The target is a Knr4/Smi1-like domain-containing protein.

Target sequence: MSEQHDSNADWPPAGCPPLAWPDLPDQAARLSWYLAVIGAYGALWEGHVNEPELTPVSEDALQALEQRLGCPLPRSLRDYHRQLGVLSLAEVLCSVGPGHTPIQPLLEAYPGIVEIGDVDLALAGKLVAFGDYLGNGNLFCFHRESGAVYYFDHDTGAALTRFFDSPEEYLDALMLLCLAEVYDDDDAAEALISQRYGEDLVRKWRY

Starting minibinder sequence: GFLRELREIRDRYERERRRRDVDRIELLDESIIAAQRLFNGFGGANLSSEEFEPFLDFYRELRREAPREIRR

Here is the predicted structure of the unmutated complex.
Amino acid sequence: MSEQHDSNADWPPAGCPPLAWPDLPDQAARLSWYLAVIGAYGALWEGHVNEPELTPVSEDALQALEQRLGCPLPRSLRDYHRQLGVLSLAEVLCSVGPGHTPIQPLLEAYPGIVEIGDVDLALAGKLVAFGDYLGNGNLFCFHRESGAVYYFDHDTGAALTRFFDSPEEYLDALMLLCLAEVYDDDDAAEALISQRYGEDLVRKWRY
Amino acid sequence: GFLRELREIRDRYERERRRRDVDRIELLDESIIAAQRLFNGFGGANLSSEEFEPFLDFYRELRREAPREIRR
Repeated sequence: MSEQHDSNADWPPAGCPPLAWPDLPDQAARLSWYLAVIGAYGALWEGHVNEPELTPVSEDALQALEQRLGCPLPRSLRDYHRQLGVLSLAEVLCSVGPGHTPIQPLLEAYPGIVEIGDVDLALAGKLVAFGDYLGNGNLFCFHRESGAVYYFDHDTGAALTRFFDSPEEYLDALMLLCLAEVYDDDDAAEALISQRYGEDLVRKWRY
Repeated sequence: GFLRELREIRDRYERERRRRDVDRIELLDESIIAAQRLFNGFGGANLSSEEFEPFLDFYRELRREAPREIRR
């Protein structure tokens, strides 16, 4: 006999946020929510291949990166890295330091983009890659002037699609995808993201 | 090529998972690592859609199954 709760009575782990959009009144609450999600994801994968890591990032490293980029990081992304650090997941953030695809201009991350006839190179020239999707060449990028987040898809003709108004929205959605694994409920997480940001975004991101 | 090596990893996973004495969690971890190493070794950005889609299908299957075994 099986009921929804009987085989998993002590799951999700203590402190795991619900699979829902949280009420986040300020940045401190947002970062606390991120830590709670990452902690629950860590409990799921503890001692296994997808166990998350947070790599500390110094103020000096952030300043050096911004100098190299010639622009500041969007504040939410900068605060995330300073407070939590570089997150290593399967769909990882680009690195402030070594060992990952670095945070860098899109044209440096994917130089072949200049050979693609239909891509908006003026837009591409303003984008900074900060997240990668499994290392397959697809990248999340922030616009250096507006902070808007674009998804670069190298597989379908190098399309640039505007996904979010800010890296904060990307990080919020990423946390729901982490909770989807914790709750084993991709459909619920995708519905939450689709309702707020549109179905096209979920379809393109998840494939 | 990539697809042949991916098929070898999938075939090993399918064969080993049927054994009664297999450590299912360890097999899933090893299979995820093997797939990731293969993907990284070929340079994932160099793969065509025809190569990437079977990798992603298998990888997400493993990613879905491992948490279920871990929680048992």

All structures and all effects of sequence changes described here are computed, not measured.

The first trial makes Asp29Ser+Ala45Pro in the binder. Asp29, in helix 2, hydrogen-bonds to target His48 and touches target Val49, while the loop residue Ala45 forms a backbone hydrogen bond with target His154. What the pair produces is much weaker predicted binding. No reliable bound arrangement emerges. Serine may be too short to reach, and proline may distort the loop. The starting sequence remains the working design.

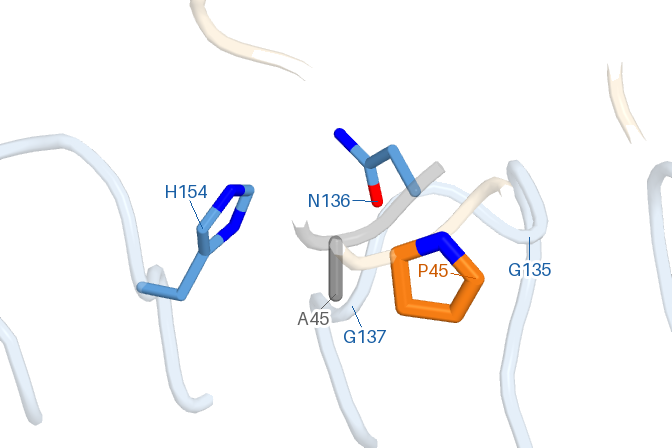
Ala45Pro near target Asn136 and His154, with the old side chain gray, the new one orange and target residues blue. These views use one predicted model apiece and draw its polar contacts as dashes; some don't hold up in repeat predictions, and the text doesn't count them.

The second trial is Ile33Leu+Tyr59Arg. Ile33 rests on target Val49, and Tyr59, in helix 3, on target Ala90 and Leu134. These substitutions yield a binder predicted to be looser, and are dropped. Leu33 keeps its contact, whereas Arg59 trades the tyrosine's packing for a salt bridge with target Glu91. Binder Arg63 also loses its hydrogen bond to target Tyr41, so the new charge pair may not repay what it displaces.

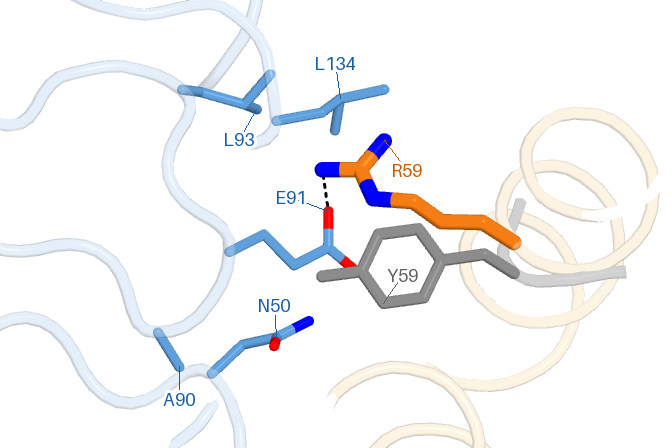
Tyr59Arg with target Ala90, Glu91 and Leu134.

The third trial, Leu56Lys+Asp57Leu, alters two helix 3 residues: Leu56 lies against target Tyr207, which Asp57 only grazes. The predicted interface is about as good as that of the working design, which is retained. Lys56 only brushes the target and Leu57 makes no lasting contact, suggesting that the original leucine's packing is dispensable here.

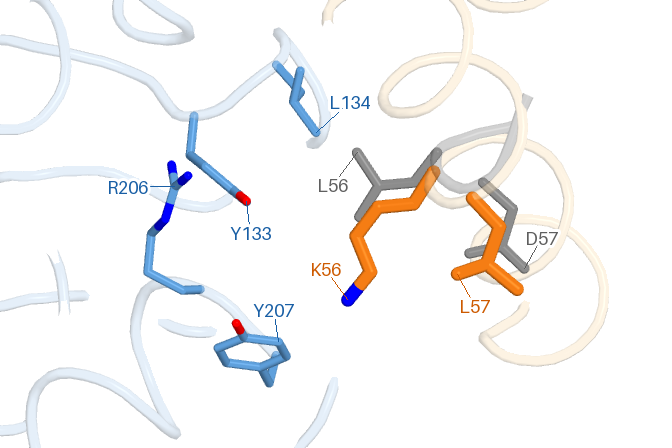
Leu56Lys+Asp57Leu with target Tyr133, Leu134 and Tyr207.

The fourth trial is Tyr59Ala+Arg63Glu. Tyr59 touches target Ala90 and Leu134, while Arg63 hydrogen-bonds to target Tyr41 and pairs with target Glu181. The result is much weaker predicted binding, and the pair is rejected. The binder cannot be placed with confidence, plausibly because an aromatic surface is gone and one acid would now face another.

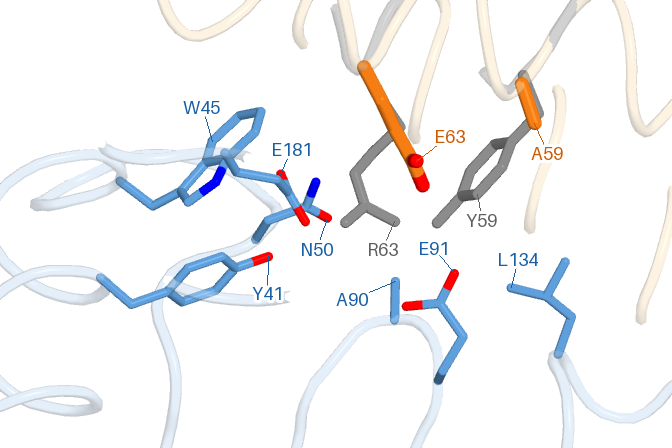
Tyr59Ala+Arg63Glu laid onto the earlier design's pose, with target Tyr41, Ala90, Leu134 and Glu181.

The fifth trial, Ser49Pro+Ala66Leu, acts near both ends of helix 3. Ser49 scarcely reaches target Asp155, and Ala66 sits on target Trp45. The substitutions yield a binder predicted to be much tighter, which becomes the working design. Pro49 packs against target Asp155, and Leu66 spans target Trp45 and His48. Binder Phe39 and Phe55 gain contact with target Val92, and binder Phe52 with target Tyr207, although binder Ala45 and Tyr59 release target His154 and Leu134, respectively. Leucine probably covers the aromatic rings better, and proline may steady the start of the helix, but their contributions cannot be separated.

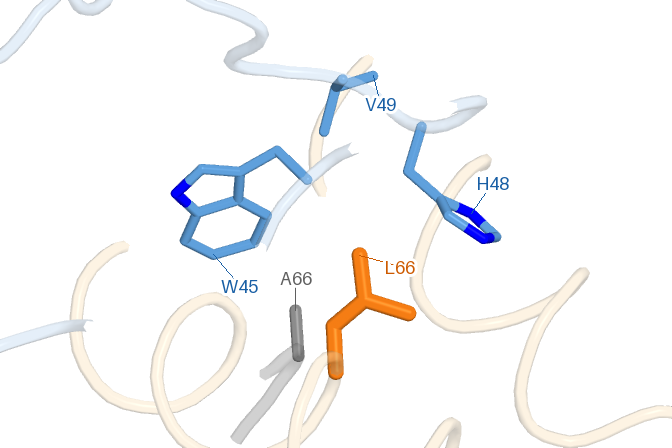
Ala66Leu with target Trp45, His48 and Val49.

The sixth trial is Leu56Lys+Arg71Glu. Leu56 contacts target Tyr207, and Arg71 target Trp11. The modelled interface is much worse than that of the working design. Lys56 shifts to target Leu134, Glu71 hardly meets the target, and binder Glu53 and Phe55 lose their packing. The earlier tolerance of Leu56Lys casts suspicion on the charge reversal, though the surrounding sequence has also changed.

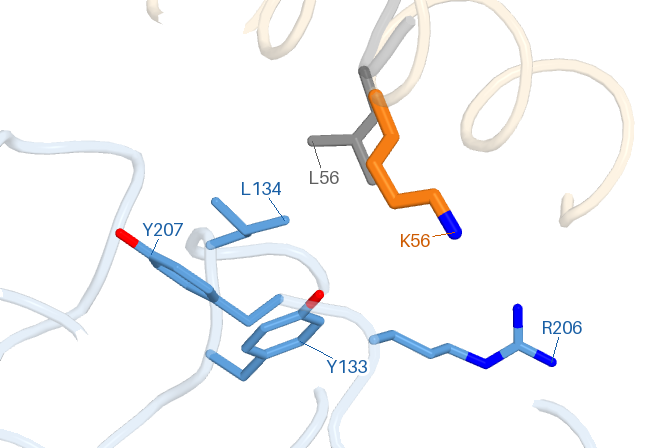
Leu56Lys with target Leu134, Arg206 and Tyr207.

The seventh trial is Phe52Ala+Leu66Ile. Phe52 nestles among target Leu134, Asn136 and Tyr207, and Leu66 covers target Trp45 and His48. What this produces is much weaker predicted binding. No dependable placement is found. Losing the ring is a plausible cause, although the branching of isoleucine close to the backbone may also fit poorly.

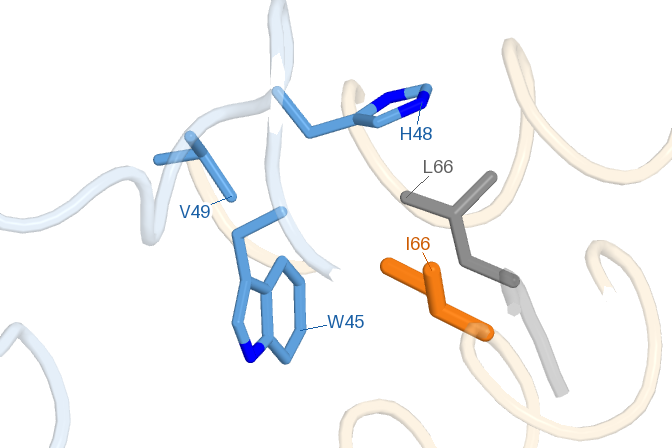
Leu66Ile with target Trp45, His48 and Val49.

The eighth trial is Phe55Tyr+Leu56Tyr, at residues touching target Val92 and Tyr207, respectively. It yields a binder expected to be much looser. Tyr55 has no stable contact, Tyr56 turns to target Leu134 and Arg206, and binder Pro49, Phe52 and Arg60 each lose an interaction. The added hydroxyls and bulk may disturb a closely fitted nonpolar patch.

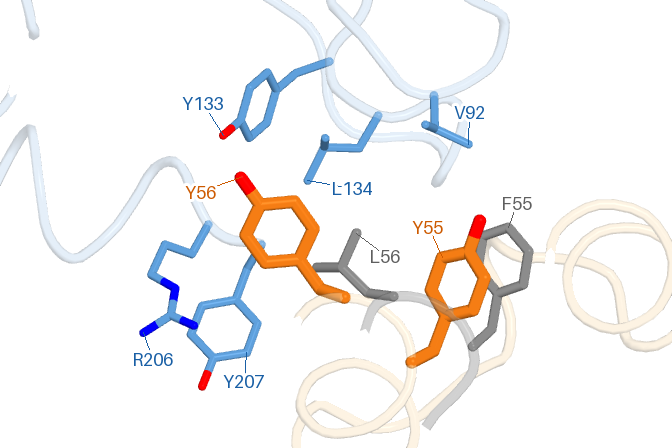
Phe55Tyr+Leu56Tyr with target Val92, Leu134, Arg206 and Tyr207.

The ninth trial, Phe52Val+Arg68Leu, replaces the ring beside target Leu134, Asn136 and Tyr207 and an arginine paired with target Asp184. The predicted interface is much poorer than the working design's. The binder's position becomes uncertain. Valine probably cannot fill the ring's space, and leucine cannot form a salt bridge.

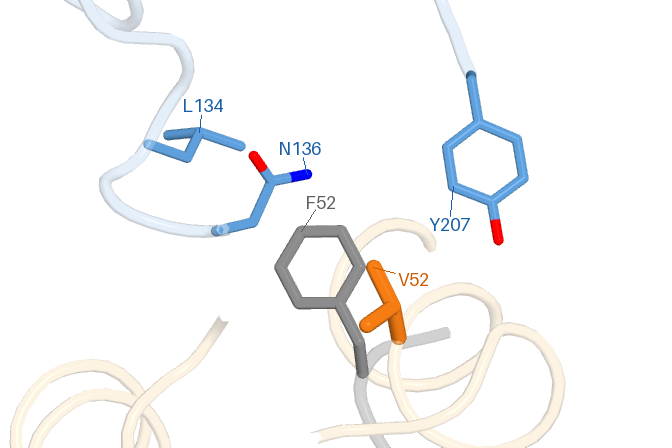
Phe52Val with target Leu134, Asn136 and Tyr207.

The tenth trial is Phe39Ala+Ile70Tyr. Phe39, in helix 2, lies on target Val92 and Gly135, and Ile70 on target His48. The pair produces much weaker computed binding. With no trustworthy complex to inspect, a cavity at binder position 39 and crowding at 70 both remain possible explanations.

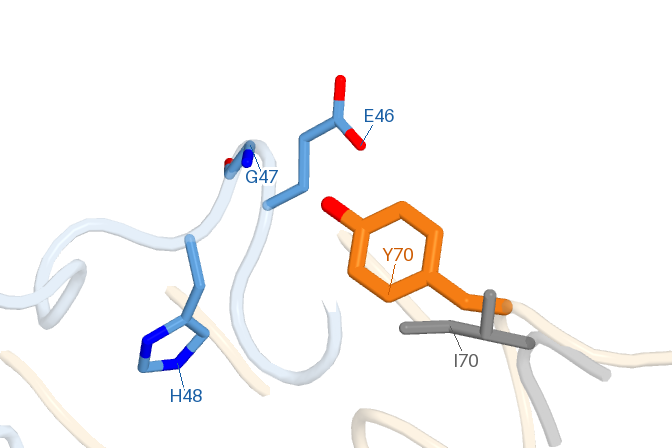
Ile70Tyr with target Glu46, Gly47 and His48.

The eleventh trial is Asn40Arg+Gly44Thr. Asn40, in helix 2, hydrogen-bonds to target Glu91, and the loop residue Gly44 skims target Gly135 and Asn136. These substitutions yield a much looser binder in the prediction. Neither new residue makes much contact, and the binder shifts, costing its Phe39, Phe52 and Phe55 packing against target Val92 or Leu134. Arginine may be too long here, or the loop may need glycine's flexibility.

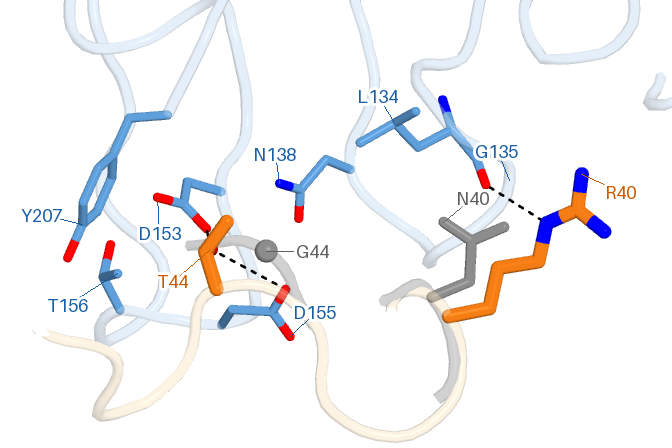
Asn40Arg+Gly44Thr near target Leu134, Gly135 and Asp155, with the old binder laid onto the new pose.

The twelfth trial is Phe52Leu+Arg63Leu. Phe52 meets target Leu134, Asn136 and Tyr207, while Arg63 bonds to target Tyr41 and Glu181 and lies along target Trp45 and Leu93. The computed interface falls far below that of the working design. No convincing bound position remains, perhaps because leucine reproduces neither a flat ring nor arginine's polar bonds.

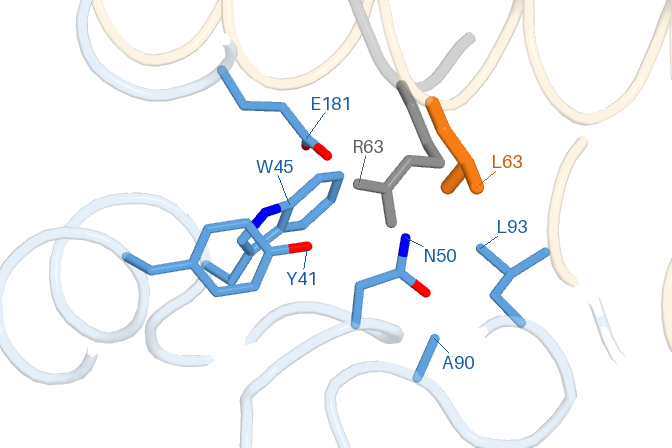
Arg63Leu with target Tyr41, Trp45, Leu93 and Glu181.

The thirteenth trial is Arg60Lys+Leu66Phe. Arg60 hydrogen-bonds to the backbone of target Arg206, and Leu66 touches target Trp45 and His48. What follows is much weaker predicted binding. Lys60 preserves the bond and Phe66 even adds target Leu44, so the local contacts do not explain the result. Farther away, binder Phe52 and Glu53 leave target Tyr207 and binder Phe55 leaves target Val92, suggesting that the helix seats less well.

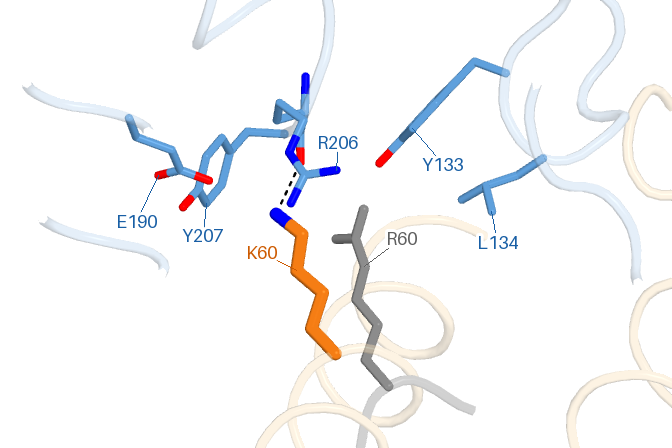
Arg60Lys with target Glu190, Arg206 and Tyr207.

The fourteenth trial is Leu56Pro+Arg63Phe. Leu56 rests on target Tyr207, and Arg63 bonds to target Tyr41 and Glu181. The pair yields a binder predicted to be much looser. Its placement is unresolved. Proline probably disrupts the middle of helix 3, and phenylalanine offers neither charge nor a hydrogen-bond donor. The working design still carries only Ser49Pro+Ala66Leu.

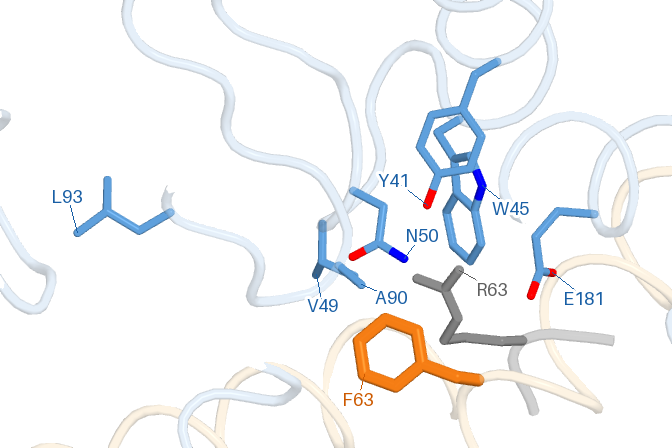
Arg63Phe with target Tyr41, Trp45 and Glu181.

The fifteenth trial is Pro67Arg+Arg68Trp. Pro67 touches target Leu44 and Trp45, and Arg68 pairs with target Asp184. The predicted interface is better than that of the working design, and both substitutions are carried forward. Arg67 keeps the proline's contacts and forms salt bridges with target Glu181 and Asp184, while Trp68 has no persistent partner. Binder Arg63 also gains a salt bridge with target Glu91. The contacts point to Arg67, whose long chain can pack while its tip reaches the acids, but neither substitution is tested alone.

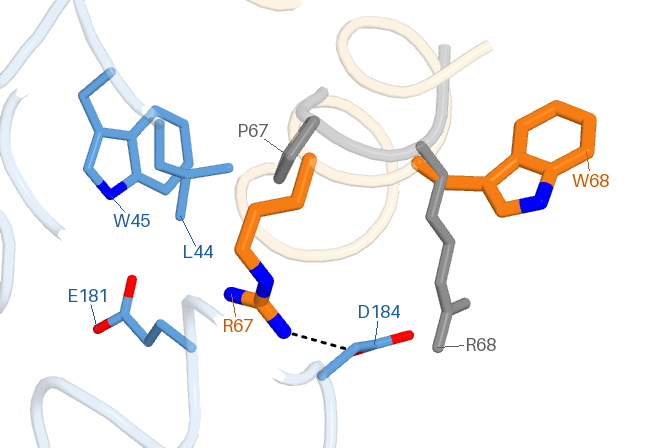
Pro67Arg+Arg68Trp with target Leu44, Trp45, Glu181 and Asp184.

The sixteenth trial is Asp29Glu+Pro49Asp. Asp29 hydrogen-bonds to target His48 and the backbone of target Val49, and Pro49 lies against target Asp155. The pair produces much weaker predicted binding and is discarded. Glu29 retains its bonds. Asp49 gains a backbone hydrogen bond to target Asp155 but brings like charges together, and binder Phe52 loses target Tyr207. Repulsion and the loss of proline's rigidity are plausible causes.

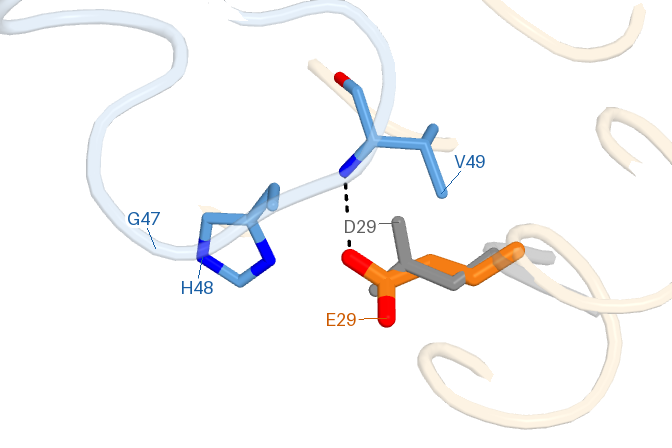
Asp29Glu with target Gly47, His48 and Val49.

The best design overall carries Ser49Pro+Ala66Leu+Pro67Arg+Arg68Trp. Its interface is confidently modelled, and it is predicted to bind much better than the starting design.

Final sequence: GFLRELREIRDRYERERRRRDVDRIELLDESIIAAQRLFNGFGGANLSPEEFEPFLDFYRELRRELRWEIRR

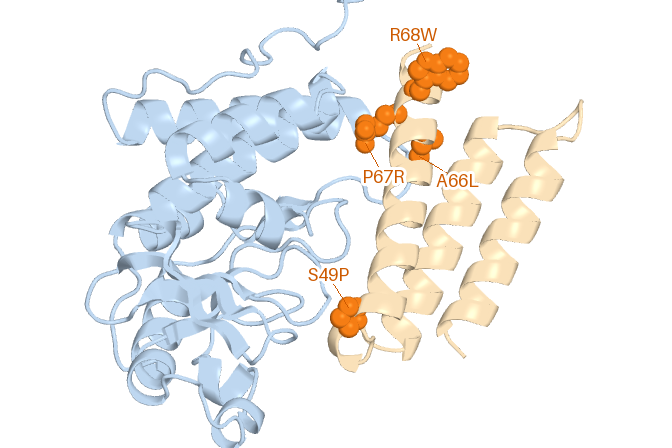
The whole final complex, with the target pale blue, the binder pale orange and side chains that differ from the start as orange spheres.

The predictions favor a binder that engages this target mainly through helix 3, although paired substitutions leave each individual preference an inference. At one end, they favor arginines at binder positions 63 and 67, which together reach target Tyr41, Glu91, Glu181 and Asp184. Beside them, medium-sized nonpolar side chains, leucine at 66 and isoleucine at 70, cover target Trp45 and His48. Toward the other end, they favor proline at 49 against target Asp155, and phenylalanines at 39, 52 and 55 over target Val92, Leu134 and Tyr207. Binder Asp29, Tyr59 and Arg60 add hydrogen bonds to the target's backbone.

The predictions disfavor variants that shrink binder Phe39 or Phe52, remove the positive charge at 63, place acids at 49 or 71, put proline at 45 or 56, or add bulk at 40, 44, 55 or 70. A new local contact is not expected to help when it comes at the cost of the phenylalanines' packing.